Minibinder design against a PIN domain protein from Verrucomicrobiae

The target was a PIN domain-containing protein from Verrucomicrobiae bacteria, and the sequence used may represent just one domain of it.

Target sequence: MKPYFDTSVLIKSYVMEPRSEEAIENINQAGTGFPISHITTLEMTNALQLKVFRNEISQQVASRYLRAFESDIESGYIYYPPHDIGSIFLRAQKLSLDHSTTLGSRSLDILHVASALEFGCDTLITFDQKQERLAKEAGLQTH

The site was mostly helical and drew on two stretches of the target. One ran from Ser13 to Asn28 and held the nonpolar Met16 and Ile24 among the acidic Glu17, Glu21 and Glu25. The other ran from Ile57 to Tyr77 and included Ser58, Val61, Tyr65 and the basic Arg64 and Arg67. The starting design, a 69-residue minibinder, met this surface mainly with its third and fourth helices.

Starting design: MTARERLVARMRRDPESGIELMRRLAEEEGEEFRVALAGPLGQIAYEAVKDSEELREQFRRAYDEVLEQ

Modelled complex:
Amino acid sequence: MKPYFDTSVLIKSYVMEPRSEEAIENINQAGTGFPISHITTLEMTNALQLKVFRNEISQQVASRYLRAFESDIESGYIYYPPHDIGSIFLRAQKLSLDHSTTLGSRSLDILHVASALEFGCDTLITFDQKQERLAKEAGLQTH
Amino acid sequence: MTARERLVARMRRDPESGIELMRRLAEEEGEEFRVALAGPLGQIAYEAVKDSEELREQFRRAYDEVLEQ
């Protein structure tokens, strides 16, 4: 299995909150490591900063989570695969043309699916039902 | 054994004493240990208590306290 984790799953493997048990289980089943996109890094950073905005955690705690995420990238456990960003956006455009009129998919959700396909992932793991449906229509397995 | 290895081994054998060890190690080891807890070390430690609601709650309280220090 070569999984792509949506940010909705990945963040819960760092921040302990509802469904963290599911997120950790899915991450552990990946085994040797997994790819991310730069969109993932933006979303992880912003989700942590929004938790500070909502007073759920302090800035110090958010910084510790972000540093842990960065460390996992530095070690190679999480990695950015080589890719053509233009190809990802063209693939995302095709997915939108093919599916958005029936699924109502949002652009960032589409970009994750397009990234998963471009990276050669066979599975997309998400807690978002709309994204799960798009992934299935695009030929990815889901859990 | 390193602090990380000590925590993992203790959590697996005796989760309640593992949670107490986590508090002590955070005081002793400092920032690098807390960052490790925010990532893979925390995930591994959590696996030891994931099937017990009571232990999950105990772990989470200690974990949140450690990360806020």
């Amino acid at each position: 299995m070569k999984p792509y984790f949506d940010t909705s799953v990945l963040i819960k493997s760092y921040v302990m909150e509802p469904r963290s048990e599911e997120a950790i289980e899915n991450i552990n089943q990946a085994g040797t490591g997994f790819p991310i996109s730069h969109i993932t890094t933006l979303e992880m950073t912003n989700a942590l900063q929004l938790k500070v905005f909502r007073n759920e955690i302090s800035q110090q705690v958010a910084s510790r989570y972000l540093r842990a995420f960065e460390s996992d990238i530095e070690s190679g456990y999480i990695y950015y695969p080589p890719h053509d960003i233009g190809s990802i956006f063209l693939r995302a455009q095709k997915l939108s043309l093919d599916h958005s009129t029936t699924l109502g998919s949002r652009s960032l959700d589409i970009l994750h699916v397009a990234s998963a396909l471009e990276f050669g992932c066979d599975t997309l793991i998400t807690f978002d039902q709309k994204q799960e449906r798009l992934a299935k229509e695009a030929g990815l397995q889901t859990h | 054994m390193t602090a990380r290895e000590r925590l993992v081994a203790r959590m697996r054998r005796d989760p309640e004493s593992g949670i107490e060890l986590m508090r002590r190690l955070a005081e002793e080891e400092g920032e690098e240990f807390r960052v490790a807890l925010a990532g893979p070390l925390g995930q591994i430690a959590y696996e030891a208590v994931k099937d017990s609601e009571e232990l999950r709650e105990q772990f989470r309280r200690a974990y949140d306290e450690v990360l806020e220090q």

All structures and binding effects described here were predicted by computer, and none was measured in a laboratory. Each variant carried one substitution and was compared with the working design, meaning the best design up to that point.

Variant 1. Phenylalanine was put in place of Leu67, which sat in the binder's fourth helix, rested against the target's Val61 and Tyr65, and made a backbone hydrogen bond to its Arg64. The variant ranked far worse than the working design, which was still the starting sequence. No reliable model of the complex emerged. Both side chains are hydrophobic, so the difficulty may have been shape, with a broad, rigid ring fitting poorly where a branched chain had been.

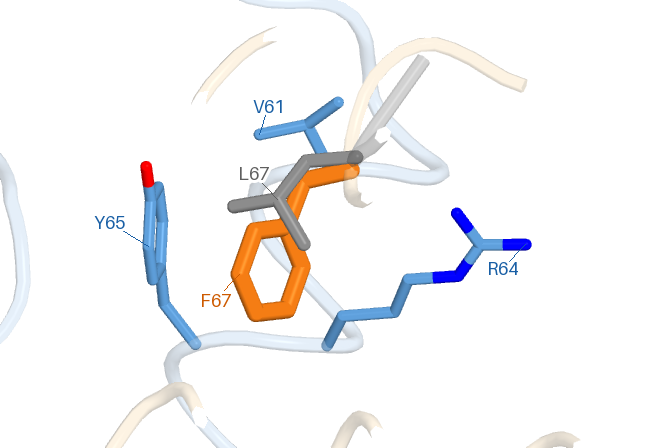
Phenylalanine in place of Leu67 near the target's Val61, Arg64 and Tyr65, with the old side chain in gray, the new one in orange and target residues in blue. These views use one predicted model apiece and draw its polar contacts as dashes; the description keeps to bonds found in a majority of the models.

Variant 2. The same binder position received glutamine in place of Leu67, again replacing the side chain that lay on the target's Val61 and Tyr65. The predicted effect was strongly negative, and the binder could not be placed with confidence. Glutamine is close to leucine in size but ends in a polar amide, which is costly to bury without hydrogen-bond partners. Together, the two variants suggested that this spot called for both the shape and the nonpolar character of leucine, and Leu67 stayed.

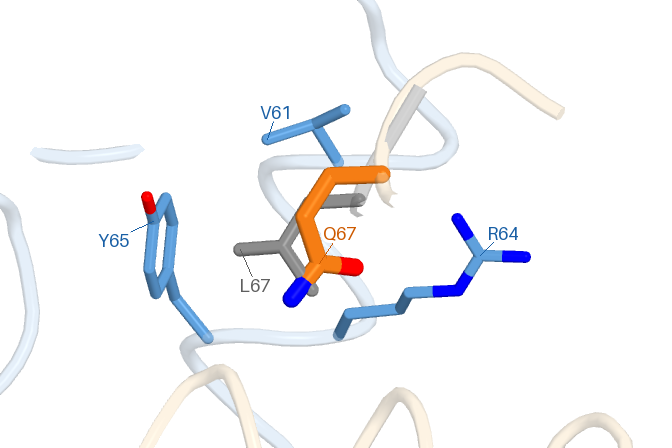
Glutamine in place of Leu67, shown with the target's Val61, Arg64 and Tyr65.

Variant 3. Proline went in place of Arg60, a residue of the binder's fourth helix that hydrogen-bonded to the backbone of the target's Met16. Predicted affinity fell sharply, and the bound position became uncertain. Proline could not supply that bond, and it also lacks the backbone NH that a helix relies on. Distortion of a helix carrying several other contacts may therefore have mattered more than the single bond. Arg60 was retained.

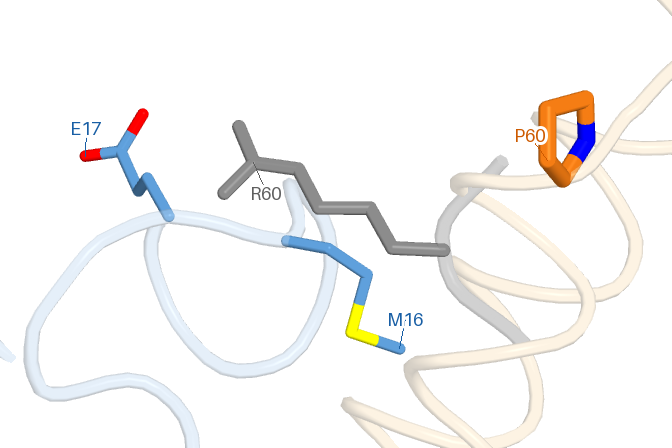
Proline in place of Arg60, laid onto the earlier design's pose, with the target's Met16 and Glu17.

Variant 4. This variant had glutamate in place of Ala38, whose methyl group projected from the binder's third helix onto the target's Arg64 and Tyr65. The substitution was computed to be highly unfavorable and was dropped. There was no trustworthy complex to inspect. An acid beside an arginine can look attractive, but an alanine in direct contact often marks a place where two proteins come very close, and a longer, charged side chain probably had too little room.

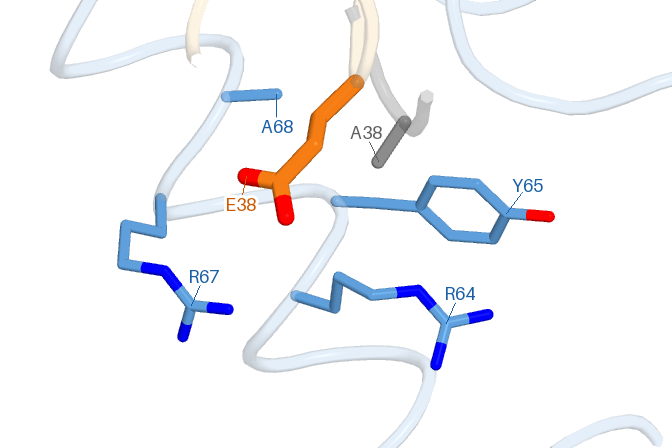
Glutamate in place of Ala38, beside the target's Arg64, Tyr65, Arg67 and Ala68.

Variant 5. Isoleucine was tried in place of Phe59, in the binder's fourth helix, where the ring only grazed the target's Met16. The variant ranked worse and gave no dependable binding geometry. So marginal a contact did not explain the result. The ring may have helped hold the binder's own helices together, and isoleucine, branched next to the backbone, is also a little less suited to a helix. Phe59 remained.

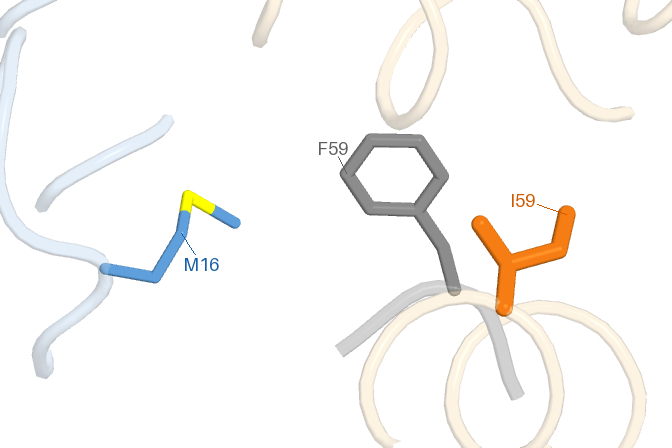
Isoleucine in place of Phe59, with the target's Met16.

Variant 6. Near the end of the binder's fourth helix, leucine was introduced in place of Glu68, which hydrogen-bonded to the target's Ser58 and lay against its Val61. A large fall in predicted affinity followed, and the model did not settle on a credible pose. Leucine might suit a neighboring valine, but its side chain cannot accept a hydrogen bond from serine. That polar link was probably the more valuable of the two contacts, and the glutamate was kept.

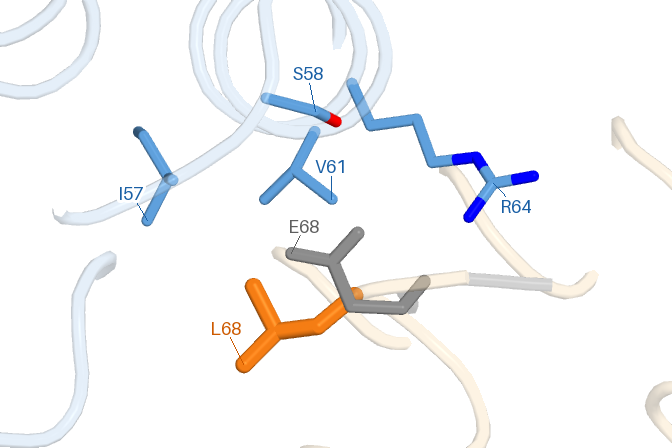
Leucine in place of Glu68, among the target's Ile57, Ser58, Val61 and Arg64.

Variant 7. Lysine stood in place of Glu31, a residue of the binder's third helix that touched the target's Arg64 and formed a salt bridge with it. The predicted effect was negative, with the arrangement of the two chains left in doubt. Reversing the charge would have turned an attraction into a repulsion, at a spot where the binder's Arg34 already brought a positive charge close to the same target arginine. The working design kept Glu31.

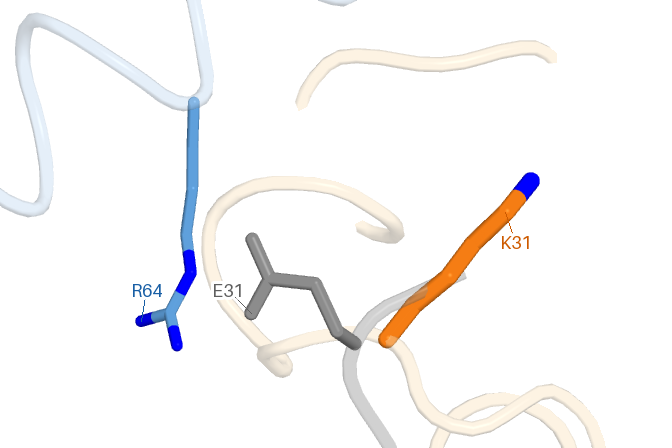
Lysine in place of Glu31, laid onto the earlier design's pose, with the target's Arg64.

Variant 8. One turn along that binder helix, phenylalanine was put in place of Arg34, which leaned on the target's Arg64 despite their like charges. This variant ranked much worse and was set aside. It yielded no confident complex, and the known contacts did not account for the loss, since removing a repulsion would ordinarily help. Arginines can stack against each other, however, and a stiff ring may have been unable to follow the path of the flexible, water-friendly side chain.

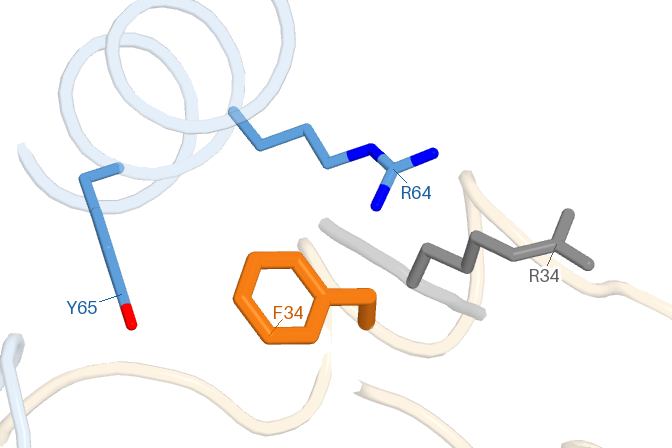
Phenylalanine in place of Arg34, next to the target's Arg64 and Tyr65.

Variant 9. Histidine was introduced in place of Tyr63, which reached from the binder's fourth helix to the target's Met16. Predicted affinity rose greatly, and the variant became the working design. His63 kept the Met16 contact and added one with the target's Tyr65, linking the two stretches of the site. Elsewhere, the binder's Tyr46 came against the target's Ser20, and its Arg60 gained contact with the target's Glu17 while losing the hydrogen bond to Met16. The binder's Pro40 also eased away from the target's Asp72. These scattered changes suggested that the smaller ring let the whole binder seat itself a little differently.

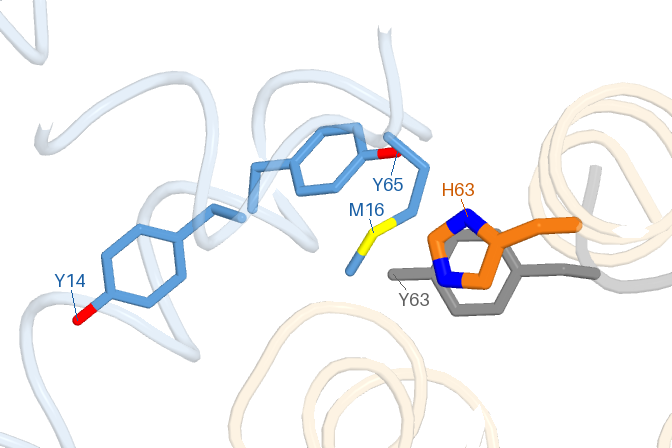
Histidine in place of Tyr63, with the target's Tyr14, Met16 and Tyr65.

Variant 10. On the His63 background, arginine went in place of the binder's Glu68, which now hydrogen-bonded to both the side chain and the backbone of the target's Ser58 and still touched its Val61. The substitution was computed to be unfavorable and was not adopted. Arg68 kept the Val61 contact but made neither bond to Ser58, and the binder's Gln69 lost a backbone hydrogen bond to the target's Gln60. Like leucine, arginine has no side-chain acceptor, which pointed to accepting hydrogen bonds as the glutamate's likely role.

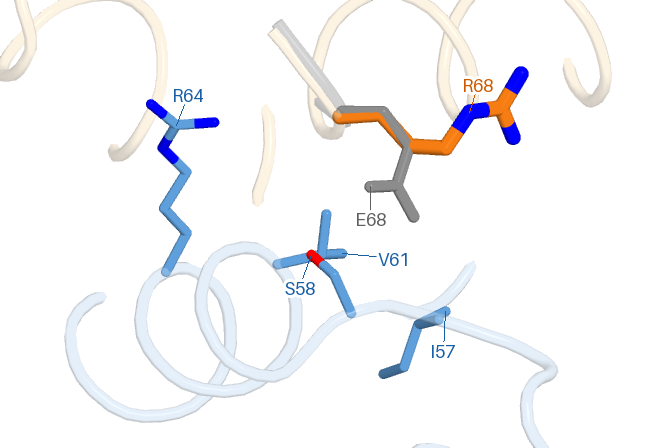
Arginine in place of Glu68, among the target's Ile57, Ser58, Val61 and Arg64.

Variant 11. Aspartate was tried in place of Val35, in the binder's third helix, where the valine nestled against the target's Arg67 and Ala68. The ranking was essentially unchanged, so the working design kept valine. Asp35 formed salt bridges with the target's Arg64 and Arg67 instead of the former packing. The binder's Leu67 gained contact with the target's Arg64, while its Gln43 stopped packing against the target's Ser13. The new ion pairs may only have repaid the lost nonpolar contact and the cost of drawing charges out of water.

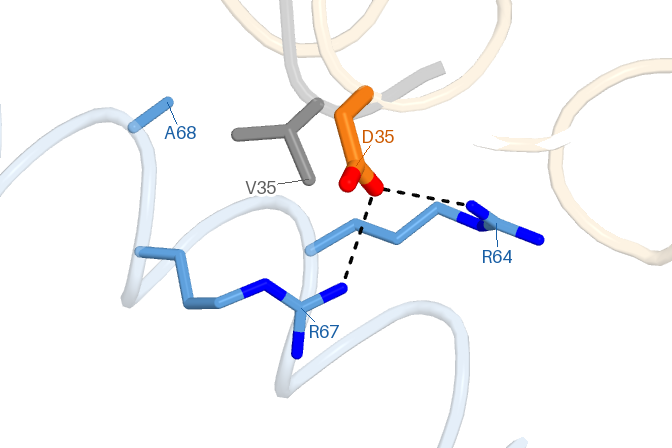
Aspartate in place of Val35, facing the target's Arg64, Arg67 and Ala68.

Variant 12. Arginine took a position in the binder's third helix in place of Pro40, which by then only brushed the target's Asp72. The variant ranked better and was carried forward. Arg40 lay against the target's Tyr77 and hydrogen-bonded to both Tyr77 and Asn28, although no salt bridge with Asp72 appeared. The binder's Gln43 gained a hydrogen bond to the target's Ser13, and its Tyr46 lost one to the target's Glu21. The long side chain probably helped by reaching surface that proline could not, and removing proline may also have steadied the helix.

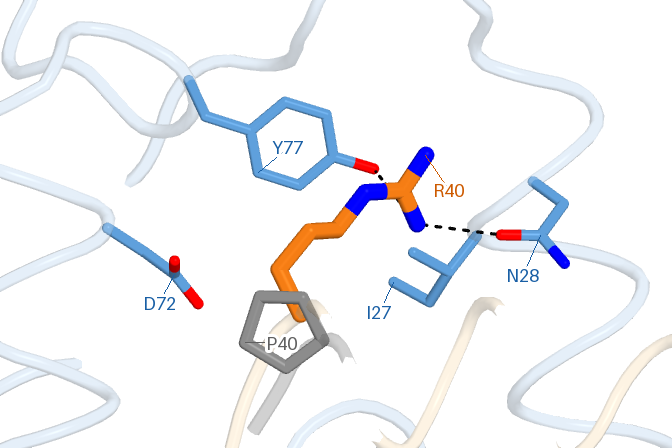
Arginine in place of Pro40, with the target's Ile27, Asn28, Asp72 and Tyr77.

Variant 13. With His63 and Arg40 present, leucine was put in place of Glu47, which hydrogen-bonded from the binder's third helix to the target's Asn28. The predicted effect was positive, and leucine joined the working design. Leu47 settled against the target's Ile24. The binder's Lys50 formed a salt bridge with the target's Glu25, and its Tyr46 regained the bond to the target's Glu21, while the Arg40 bond to Asn28 and the recently gained Gln43 bond to Ser13 disappeared. Covering a nonpolar residue, and withdrawing a negative charge from an acidic neighborhood, plausibly outweighed the lost hydrogen bonds.

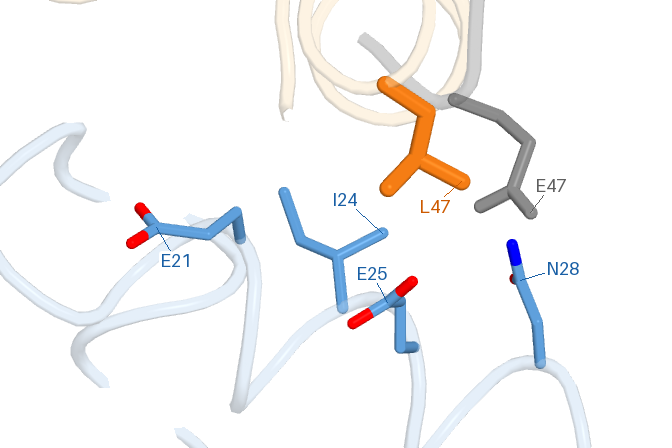
Leucine in place of Glu47, with the target's Glu21, Ile24, Glu25 and Asn28.

Variant 14. Glutamate in place of the binder's Ala38 was tried again, now alongside His63, Arg40 and Leu47, with the alanine still touching the target's Arg64 and Tyr65. Predicted affinity fell steeply, and once more no reliable pose was found. The same result on two backgrounds supported the idea of a local lack of space for a bulky, charged group. Alanine stayed.

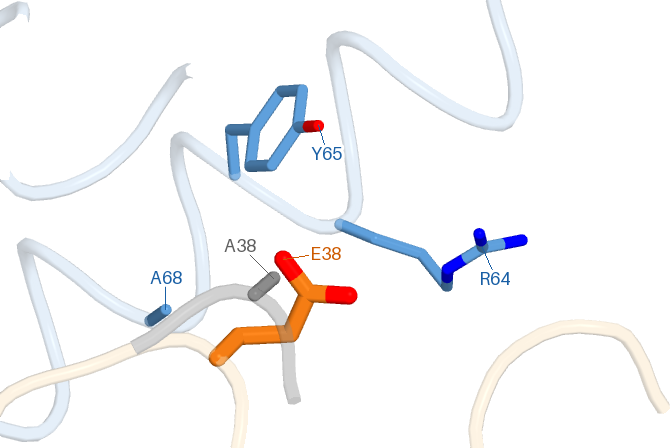
Glutamate in place of Ala38, beside the target's Arg64, Tyr65 and Ala68.

Variant 15. At the binder's C-terminus, methionine went in place of Gln69, whose backbone hydrogen-bonded to the target's Gln60 and Arg64. The computed effect was about neutral, and glutamine was left in the working design. Met69 made the same two bonds. Because they came from the main chain, the identity of the side chain probably mattered little.

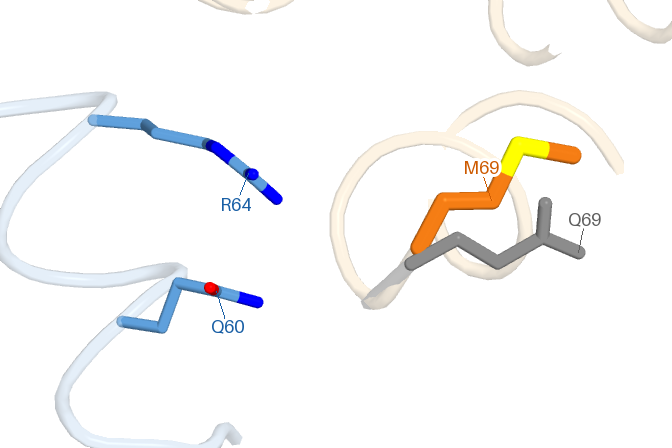
Methionine in place of Gln69, with the target's Gln60 and Arg64.

Variant 16. Tyrosine was introduced in place of Gly42, which sat in the binder's third helix and made only glancing contact with the target's Met16. The substitution was computed to be very unfavorable and was discarded. Tyr42 did lie against the target's Met16 and Ile24, and new hydrogen bonds ran from the binder's Arg40 to Asn28 and Tyr77 and from its Gln43 to Ser13. However, the binder's Tyr46 lost contact with the target's Met16 and Ser20, and Gln43 no longer packed on Ser13. The added ring seemed to crowd its neighbors out of a better fit.

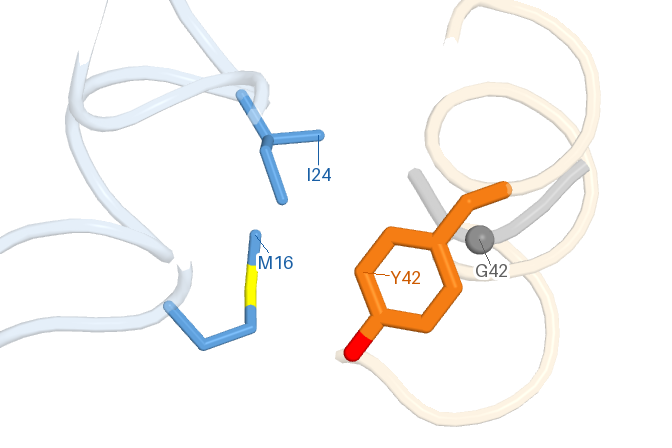
Tyrosine in place of Gly42, with the target's Met16 and Ile24.

The best design overall was variant 13, with histidine in place of Tyr63, arginine in place of Pro40 and leucine in place of Glu47. It ranked far better than the starting design, and its interface was predicted with confidence.

Final design: MTARERLVARMRRDPESGIELMRRLAEEEGEEFRVALAGRLGQIAYLAVKDSEELREQFRRAHDEVLEQ

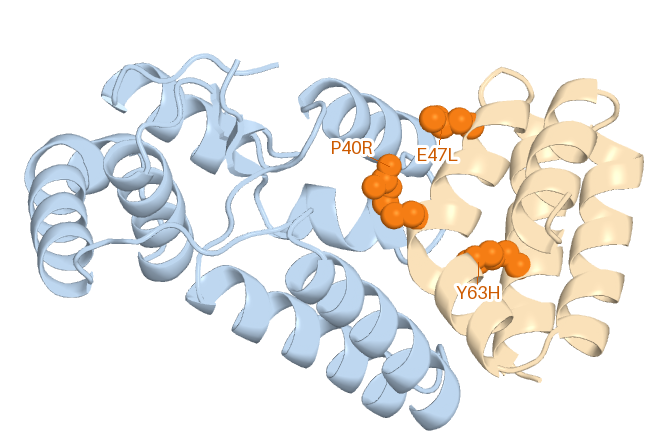
The whole final complex, with the target in pale blue, the binder in pale orange and the side chains that differed from the start as orange spheres.

Overall, the predictions favored a binder that spanned both stretches of the site with closely fitted side chains. The largest gain came from a compact ring, histidine, at binder position 63, touching the target's Met16 and Tyr65. Leucine was favored at 67, against the target's Val61 and Tyr65, and at 47, against its Ile24. Alanine suited 38, glycine suited 42, and the long arginine at 40 reached the target's Tyr77. The binder's Gln43 and Tyr46 also lay across the Ser13 to Ile24 surface, though neither was varied.

Among polar contacts, the predictions favored glutamate at binder position 31, paired with the target's Arg64, and at 68, bonded to its Ser58. The binder's Lys50 and Arg56 complemented the target's Glu25 and Glu21. Arg34, Phe59 and Arg60 each outranked the one alternative tried, while position 35 tolerated aspartate and position 69 methionine. The changes to avoid, on these predictions, were large side chains at 38 and 42, phenylalanine at 34 or 67, a polar amide at 67, isoleucine at 59, proline at 60, and loss of the acid at 31 or 68.